Target, the polymerase beta nucleotidyltransferase domain-containing protein from Nitrospiraceae: MGIARMQTNQVVGQNVLSLVEQKVRELARTILASESYVKIFVFGSQATGRSVTRSDIDLGIDVGHPIAPEDLAAIREALDGLPILQRVDVVDFSSVDETFKAVALQKIKNVYERQAA

Starting antibody Fv, numbered sequentially along each chain: VH: QVQLQESGPGLVKPSQTLSLTCSFSGFSLTTEGLGVGWIRQPSGKGLEWLAHIFWDDKKRYNPSLKSRLTISKDTSKNQVSLKITSVTAADTAVYFCAHLSKKYSYFVYWGQGTLVTVSS VL: DIQMTQSTSSLSASVGDRVTITCRASQSIWNLLNWYQQKPGKAVKLLIYYTNNLQSGVPSRFSGSGSGTDYTLTISSLQQEDFATYFCQQIFNRPWTFGQGTKLEIK

Modelled complex:
Amino acid sequence: MGIARMQTNQVVGQNVLSLVEQKVRELARTILASESYVKIFVFGSQATGRSVTRSDIDLGIDVGHPIAPEDLAAIREALDGLPILQRVDVVDFSSVDETFKAVALQKIKNVYERQAA
Amino acid sequence: QVQLQESGPGLVKPSQTLSLTCSFSGFSLTTEGLGVGWIRQPSGKGLEWLAHIFWDDKKRYNPSLKSRLTISKDTSKNQVSLKITSVTAADTAVYFCAHLSKKYSYFVYWGQGTLVTVSS
Amino acid sequence: DIQMTQSTSSLSASVGDRVTITCRASQSIWNLLNWYQQKPGKAVKLLIYYTNNLQSGVPSRFSGSGSGTDYTLTISSLQQEDFATYFCQQIFNRPWTFGQGTKLEIK
């Protein structure tokens, strides 16, 4: 949700995660519009609050099945277009092994969630 | 001081390839986060983003011209080139190159522009 | 593609006037909007980035505001050097698109 701070006379620079969240909400409604279940979250150093300024952002997406390659590519292209220096690494959590999941899911920050109607 | 200057042929015949060069100083494409973009302005019309290239050689093109555009860089010469194939009168415009930062995605410093006319 | 519309193509004003130039996006762009100034024979100049952030070296009489789809550039007390064409640009989605421009002319 666009926040009131963005409308003040003295706007401090955009939060990188806020820009990612804004784009993710659009992508969930467009590229992933047909998915009845969508969960999108940040994991890794950004989720733990121990990130350095230039750290990449690890973004996990789970739609309950493998994301179509063309959709995943479109998601990556859209995130690449954000006005940030950090790279956004997108991981399809339906396609990773359980060892990776166990580590990644220890600490996450939810960004977007949609459940079947 | 960041400065950019476009150079081009001035006049190109239809169906030929238009080649443009952006020469710049005051920054280097070895610097993380920096890039150069191309924007054009047909006479009496607005600005149109064409393409950009970043320090890591990542390239992006306006889809409306997608198959006709090629952007490349020569980091040692501080130059970026744009080619547009199969030109028509619709490609007549002033062509600008501009400094671009990935972090901000805006064009801070622009060249003066070079006019290219496509005419028989 | 996101279409950017500057509904006023030309605006006449006098030195000292307060001038407002508007820009509308065909969808929400989340304040990822820039303003540029173009004068004949001069390089295009960035004035404002991300709706309301003044670029270094730009006079404080320039300001920007807006949200969602509707954005404005304001010049609080017009100076002789401010007569130019002004373009907005969205950077939310590629291709990055510009408004058609608003020419500010001396009355």

Every structure, and every gain or loss in binding described here, was computed rather than measured.

## Candidate 1

With heavy E32→D, heavy K102→F and light N52→M, predicted affinity decreased. The candidate could not be placed reliably on the target, so only the old contacts offered clues. In the starting design, which remained the parent, heavy K102 hydrogen-bonded to the backbone of target D80, L82 and I84, something a phenyl ring cannot do. Heavy E32 formed a salt bridge with target R54, which the shorter aspartate may have struggled to reach. Light N52 had no consistent contact.

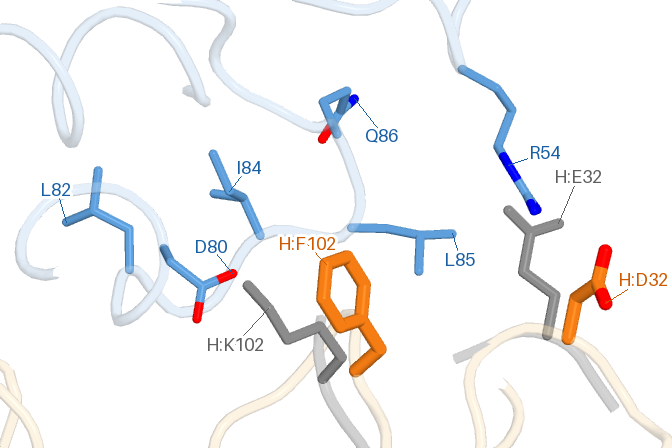
Heavy K102→F and E32→D are overlaid on the parent's pose near target R54, D80, L82 and I84, with old side chains gray, new ones orange and target residues blue. Each close-up shows one of several predicted models, with close polar atoms joined by dashes; the description keeps to bonds found in a majority of the models.

## Candidate 2

The modelled interaction got weaker with heavy K103→M, light Y50→M and light F92→E. No dependable binding arrangement emerged. In the parent, heavy K103 lay against target L85, light Y50 against target P83, and light F92 against target K23 and E26. The mutations removed both aromatic rings and may have brought a negative charge too close to target E26, though their effects could not be separated.

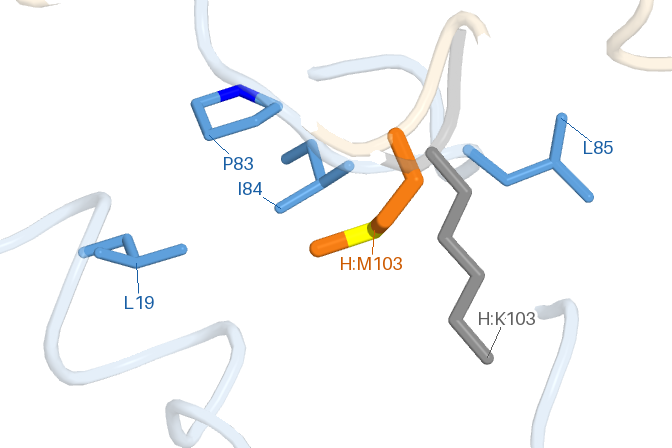
Heavy K103→M is superimposed on the parent's pose beside target P83, I84 and L85.

## Candidate 3

Light F92→W, made alone, increased predicted affinity greatly, and this candidate became the parent. Like phenylalanine, tryptophan at this CDR-L3 position rested on target K23 and E26 and hydrogen-bonded to K23 through its backbone. It also reached target Q22 and L82 and formed a hydrogen bond to E26. The binder shifted, and light Q27 bonded to target E26 as well. The indole probably suited this helical surface because it combines a broad face for packing with an NH that can donate to a carboxylate.

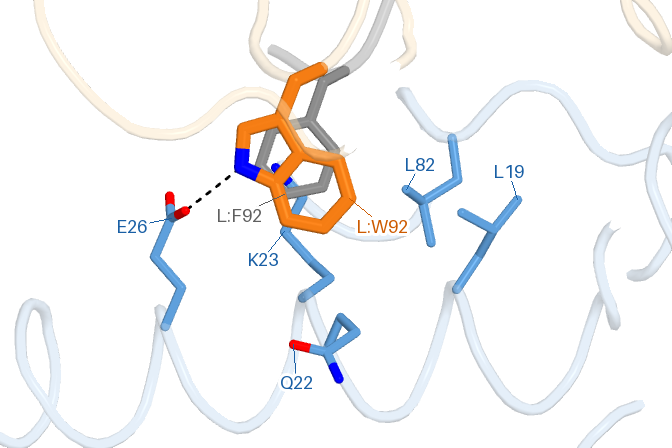
Light F92→W is shown among target L19, Q22, K23, E26 and L82.

## Candidate 4

Combining heavy K102→Q, light W30→F and light W92→F gave what was expected to be a much weaker binder, and its position on the target was uncertain. Returning light 92 to phenylalanine undid the previous gain, which probably explained part of the drop. In addition, light W30 had lain against target Q22 and was now a smaller ring, while glutamine lacked the charge that heavy K102 had offered the target backbone.

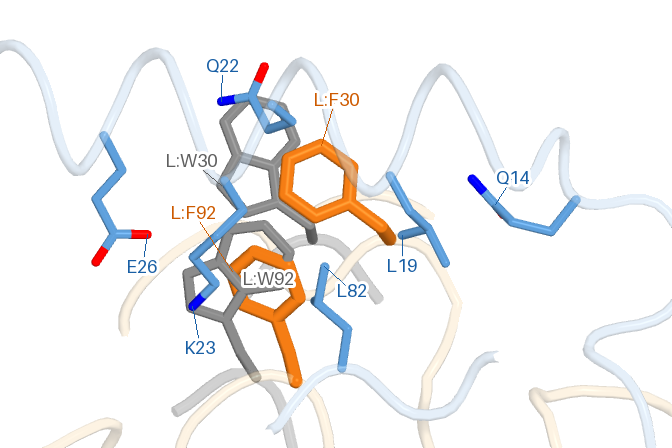
Light W92→F and W30→F appear with target Q14, L19, Q22, K23, E26 and L82.

## Candidate 5

When heavy R60→Y accompanied light W30→F and light W92→F, the modelled interface deteriorated sharply. Again there was no trustworthy pose. Heavy R60, in CDR-H2, had formed salt bridges with target E77 and D80, which neutral tyrosine cannot replace. Because this candidate shared its light-chain mutations with the previous one, the cost of losing the arginine itself remained unclear.

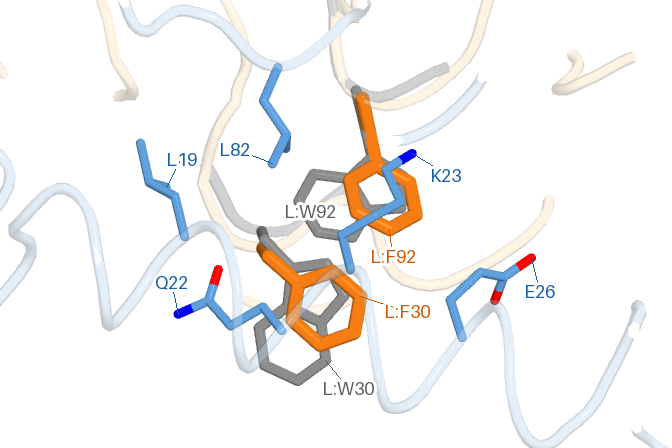
Target L19, Q22, K23, E26 and L82 are drawn around light W92→F and W30→F.

## Candidate 6

Heavy S101→V, heavy K103→E and light R94→I made the modelled interaction stronger, and all three were carried forward. Heavy 101 had no lasting target contact before or after. Heavy E103 only grazed target V12, P83 and L85, whereas lysine had packed against L85, and light I94 gave up the arginine's salt bridges to target E77 and D80.

As the binder moved, heavy R60 lost target E77 and heavy K102 lost its bond to target L82, but heavy Y104 gained a backbone-to-backbone hydrogen bond with target P83. A better-seated CDR-H3 may have helped, although the contacts, mostly losses, did not readily explain the gain.

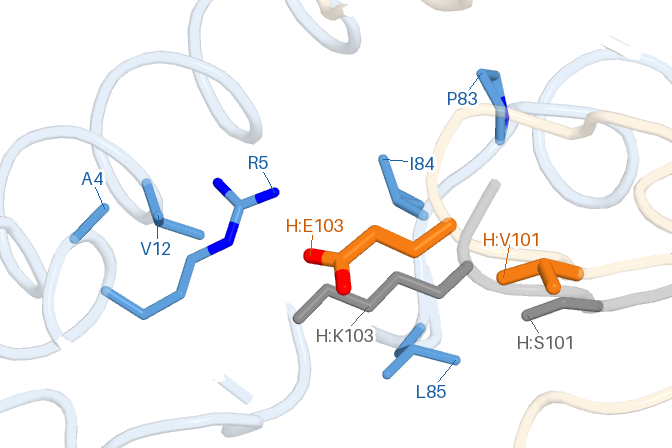
Heavy K103→E and S101→V are shown with target V12, P83, I84 and L85.

## Candidate 7

Predicted affinity decreased after heavy E32→P, E103→M and S105→N, so the parent was kept. Heavy P32 brushed target I3, where the parent's glutamate had no stable partner. Heavy M103 settled against target L85, and heavy N105 turned a faint contact with target P83 into packing and bonded to the backbone of target G81. In the shifted pose, heavy R60 regained packing with target E77, while light I91 left target P83. The added contacts did not account for the result; proline may have strained CDR-H1.

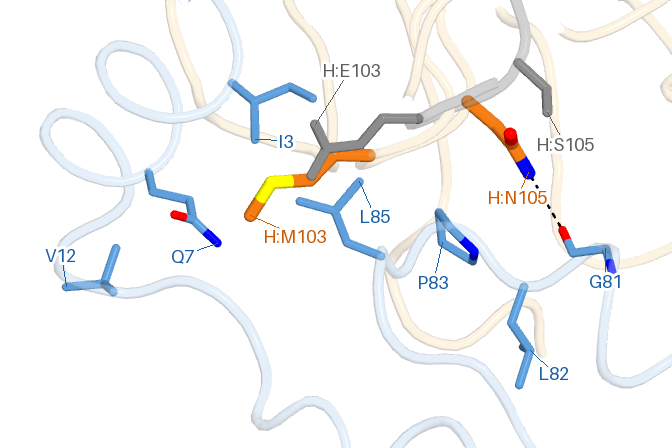
Heavy E103→M and S105→N are seen beside target G81, L82, P83 and L85.

## Candidate 8

Heavy R60→Y, light L32→Y and light W92→Y left the modelled interaction far weaker. Heavy Y60 exchanged a salt bridge with target D80 for a bond to its backbone and packing against D80 and G81. Light Y32 touched target L19 and P83, as leucine had. Light Y92 still bonded to target E26 and reached L19, but lost Q22 and the backbone bond to K23.

The pose changed too: heavy S105 gained packing with target P83, heavy K102 left target L85, and light Q27 and N93 both lost target E26. Disrupted bonding along the target helix was a plausible cause, but no single mutation could be blamed.

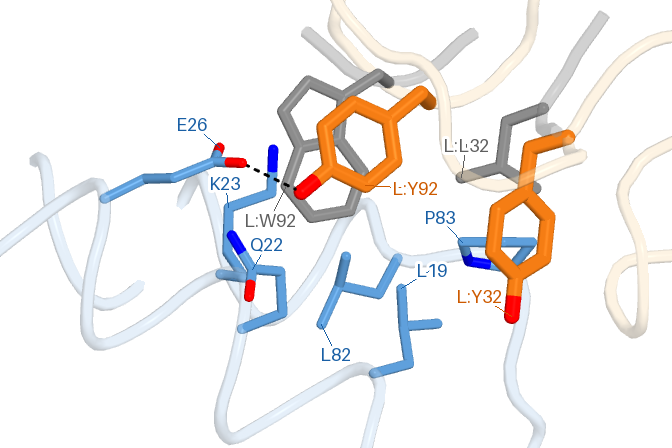
Light W92→Y and L32→Y are displayed with target L19, Q22, K23, E26 and P83.

## Candidate 9

The candidate carrying heavy R60→M, heavy Y104→Q and light L32→D was expected to be a far weaker binder. Its docking remained unresolved. Methionine could not keep the salt bridge from heavy R60 to target D80, and aspartate put a charge where light L32 had met the nonpolar target L19 and P83. Heavy Y104 had bonded through its backbone, so any effect of changing its side chain was probably indirect.

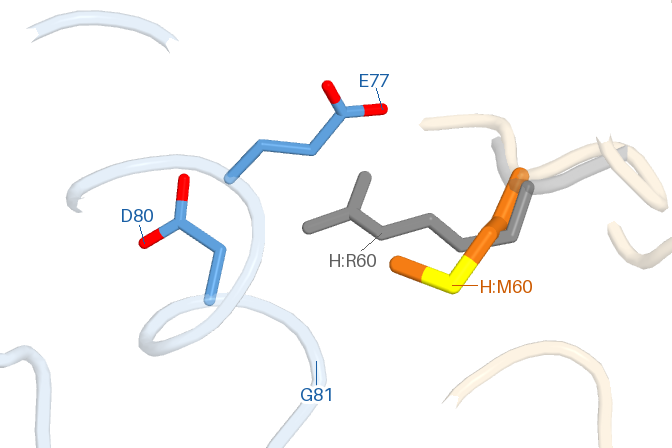
Heavy R60→M is laid onto the parent's pose near target E77, D80 and G81.

## Candidate 10

With heavy E103→W, light Y50→S and light N93→D, the modelled interface deteriorated. Heavy W103 packed against target L85, which glutamate had only skimmed, and light S50 traded a marginal contact with target N15 for packing against V12. Light N93 had hydrogen-bonded to both target K23 and E26; aspartate made a salt bridge with the first but sat near the like charge of the second. Heavy K102 regained its bond to target L82, while heavy Y104 lost its bond to target P83. That loss and the repulsion may have outweighed the gains.

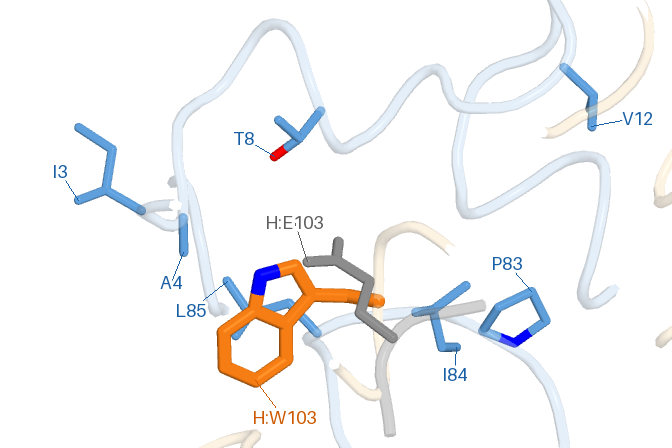
Heavy E103→W is pictured with target V12, P83, I84 and L85.

## Candidate 11

On its own, heavy K102→H decreased predicted affinity. The parent's lysine lay along target I84 and L85, whereas histidine instead bonded to the backbone of target D80. The accompanying shift broke the bond from heavy Y104 to target P83 and separated light L32 from target L19. A shorter, mostly neutral side chain seemed less able to hold CDR-H3 against this target loop.

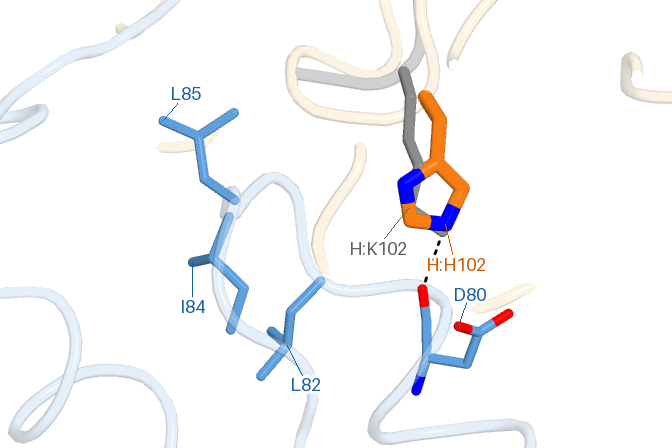
Heavy K102→H is shown next to target D80, L82, I84 and L85.

## Candidate 12

The single mutation light W92→A made the modelled interaction much weaker. Only the backbone hydrogen bond to target K23 survived at this position. Packing against target Q22, K23 and E26 vanished, as did the bonds to E26 from light W92, Q27 and N93. This suggested that the indole both made its own contacts and positioned its neighbors.

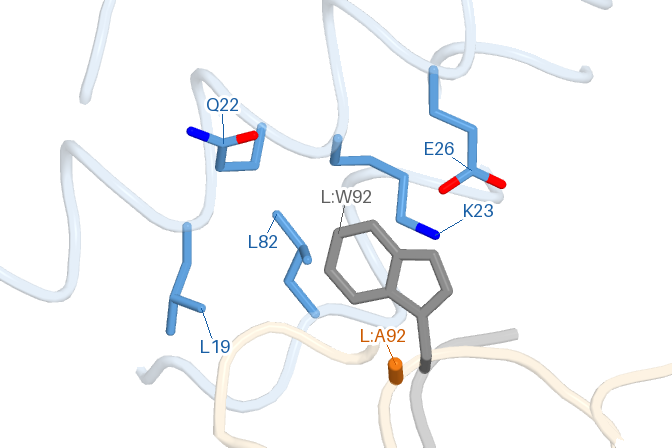
Light W92→A is drawn with target L19, Q22, K23, E26 and L82.

## Candidate 13

Heavy K102→Y was expected to give a weaker binder. Tyrosine kept the packing against target I84 and L85 and added hydrogen bonds to the backbone of L82 and I84, but the binder moved and light I91 lost target P83. The local contacts did not explain the decline. Taken with the histidine result, it hinted that lysine's charge or flexibility mattered here, where backbone carbonyls emerge from the end of a target helix.

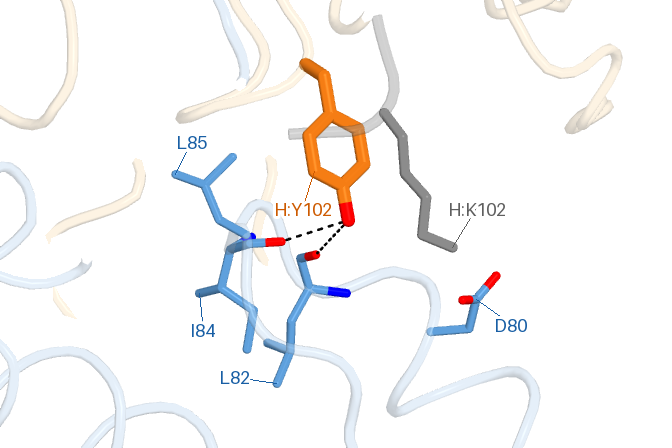
Heavy K102→Y appears alongside target D80, L82, I84 and L85.

## Candidate 14

The modelled interface improved with heavy V108→G, light L32→V and light I91→T, making this the new parent. Heavy 108 had no persistent target contact in either form. Light V32 kept target P83 but lost L19, and light T91 no longer engaged P83. In the adjusted pose, light Q27 lost target E26, while heavy R60 recovered its packing and salt bridge with target E77, and heavy K102 its bond to the backbone of target L82. The smaller side chains may together have let the heavy chain settle more favorably.

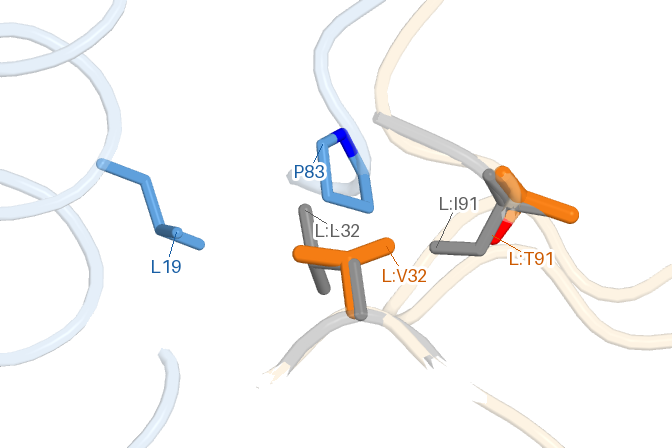
Light L32→V and I91→T are shown with target L19 and P83.

## The resulting design

Candidate 14 was the best overall and was expected to be a much stronger binder than the start. It carried heavy S101→V, K103→E and V108→G, with light L32→V, I91→T, F92→W and R94→I.

Final sequence: VH: QVQLQESGPGLVKPSQTLSLTCSFSGFSLTTEGLGVGWIRQPSGKGLEWLAHIFWDDKKRYNPSLKSRLTISKDTSKNQVSLKITSVTAADTAVYFCAHLVKEYSYFGYWGQGTLVTVSS VL: DIQMTQSTSSLSASVGDRVTITCRASQSIWNVLNWYQQKPGKAVKLLIYYTNNLQSGVPSRFSGSGSGTDYTLTISSLQQEDFATYFCQQTWNIPWTFGQGTKLEIK

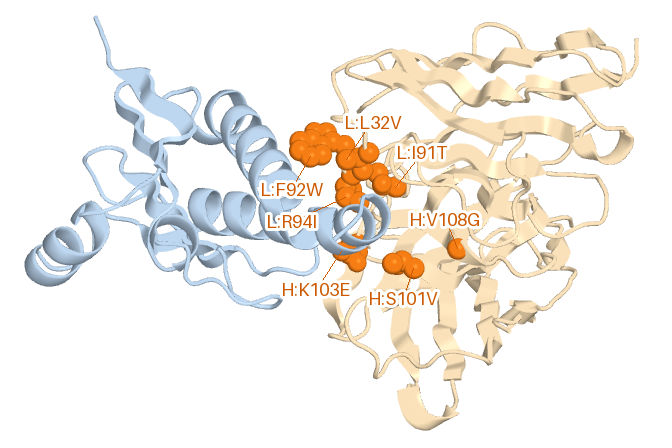
The whole final complex shows the target in pale blue and the binder in pale orange, with side chains that differ from the start as orange spheres.

## What the predictions favored

The clearest preference was for tryptophan at light 92, covering the target helix around Q22 and K23 and bonding to E26. At heavy 102, the predictions favored lysine, which in the final model bonded to the backbone of target D80, L82 and I84. Single mutations supported both choices.

Evidence elsewhere came from combined mutations or contacts alone. It pointed to positive side chains at heavy 58 and 60 for the acidic patch of target E77 and D80, glutamate at heavy 32 for target R54, and neutral asparagine at light 93 between target K23 and E26. Target P83 was met by a modest nonpolar side chain at light 32 and the backbone of heavy Y104.

The predictions argued against shrinking light W92 or putting a ring at heavy 102 and, less certainly, against removing heavy R60 or placing acids at light 32, 92 or 93. Extra contacts at a mutated residue were a poor guide by themselves, since they often came with a shifted pose and losses elsewhere.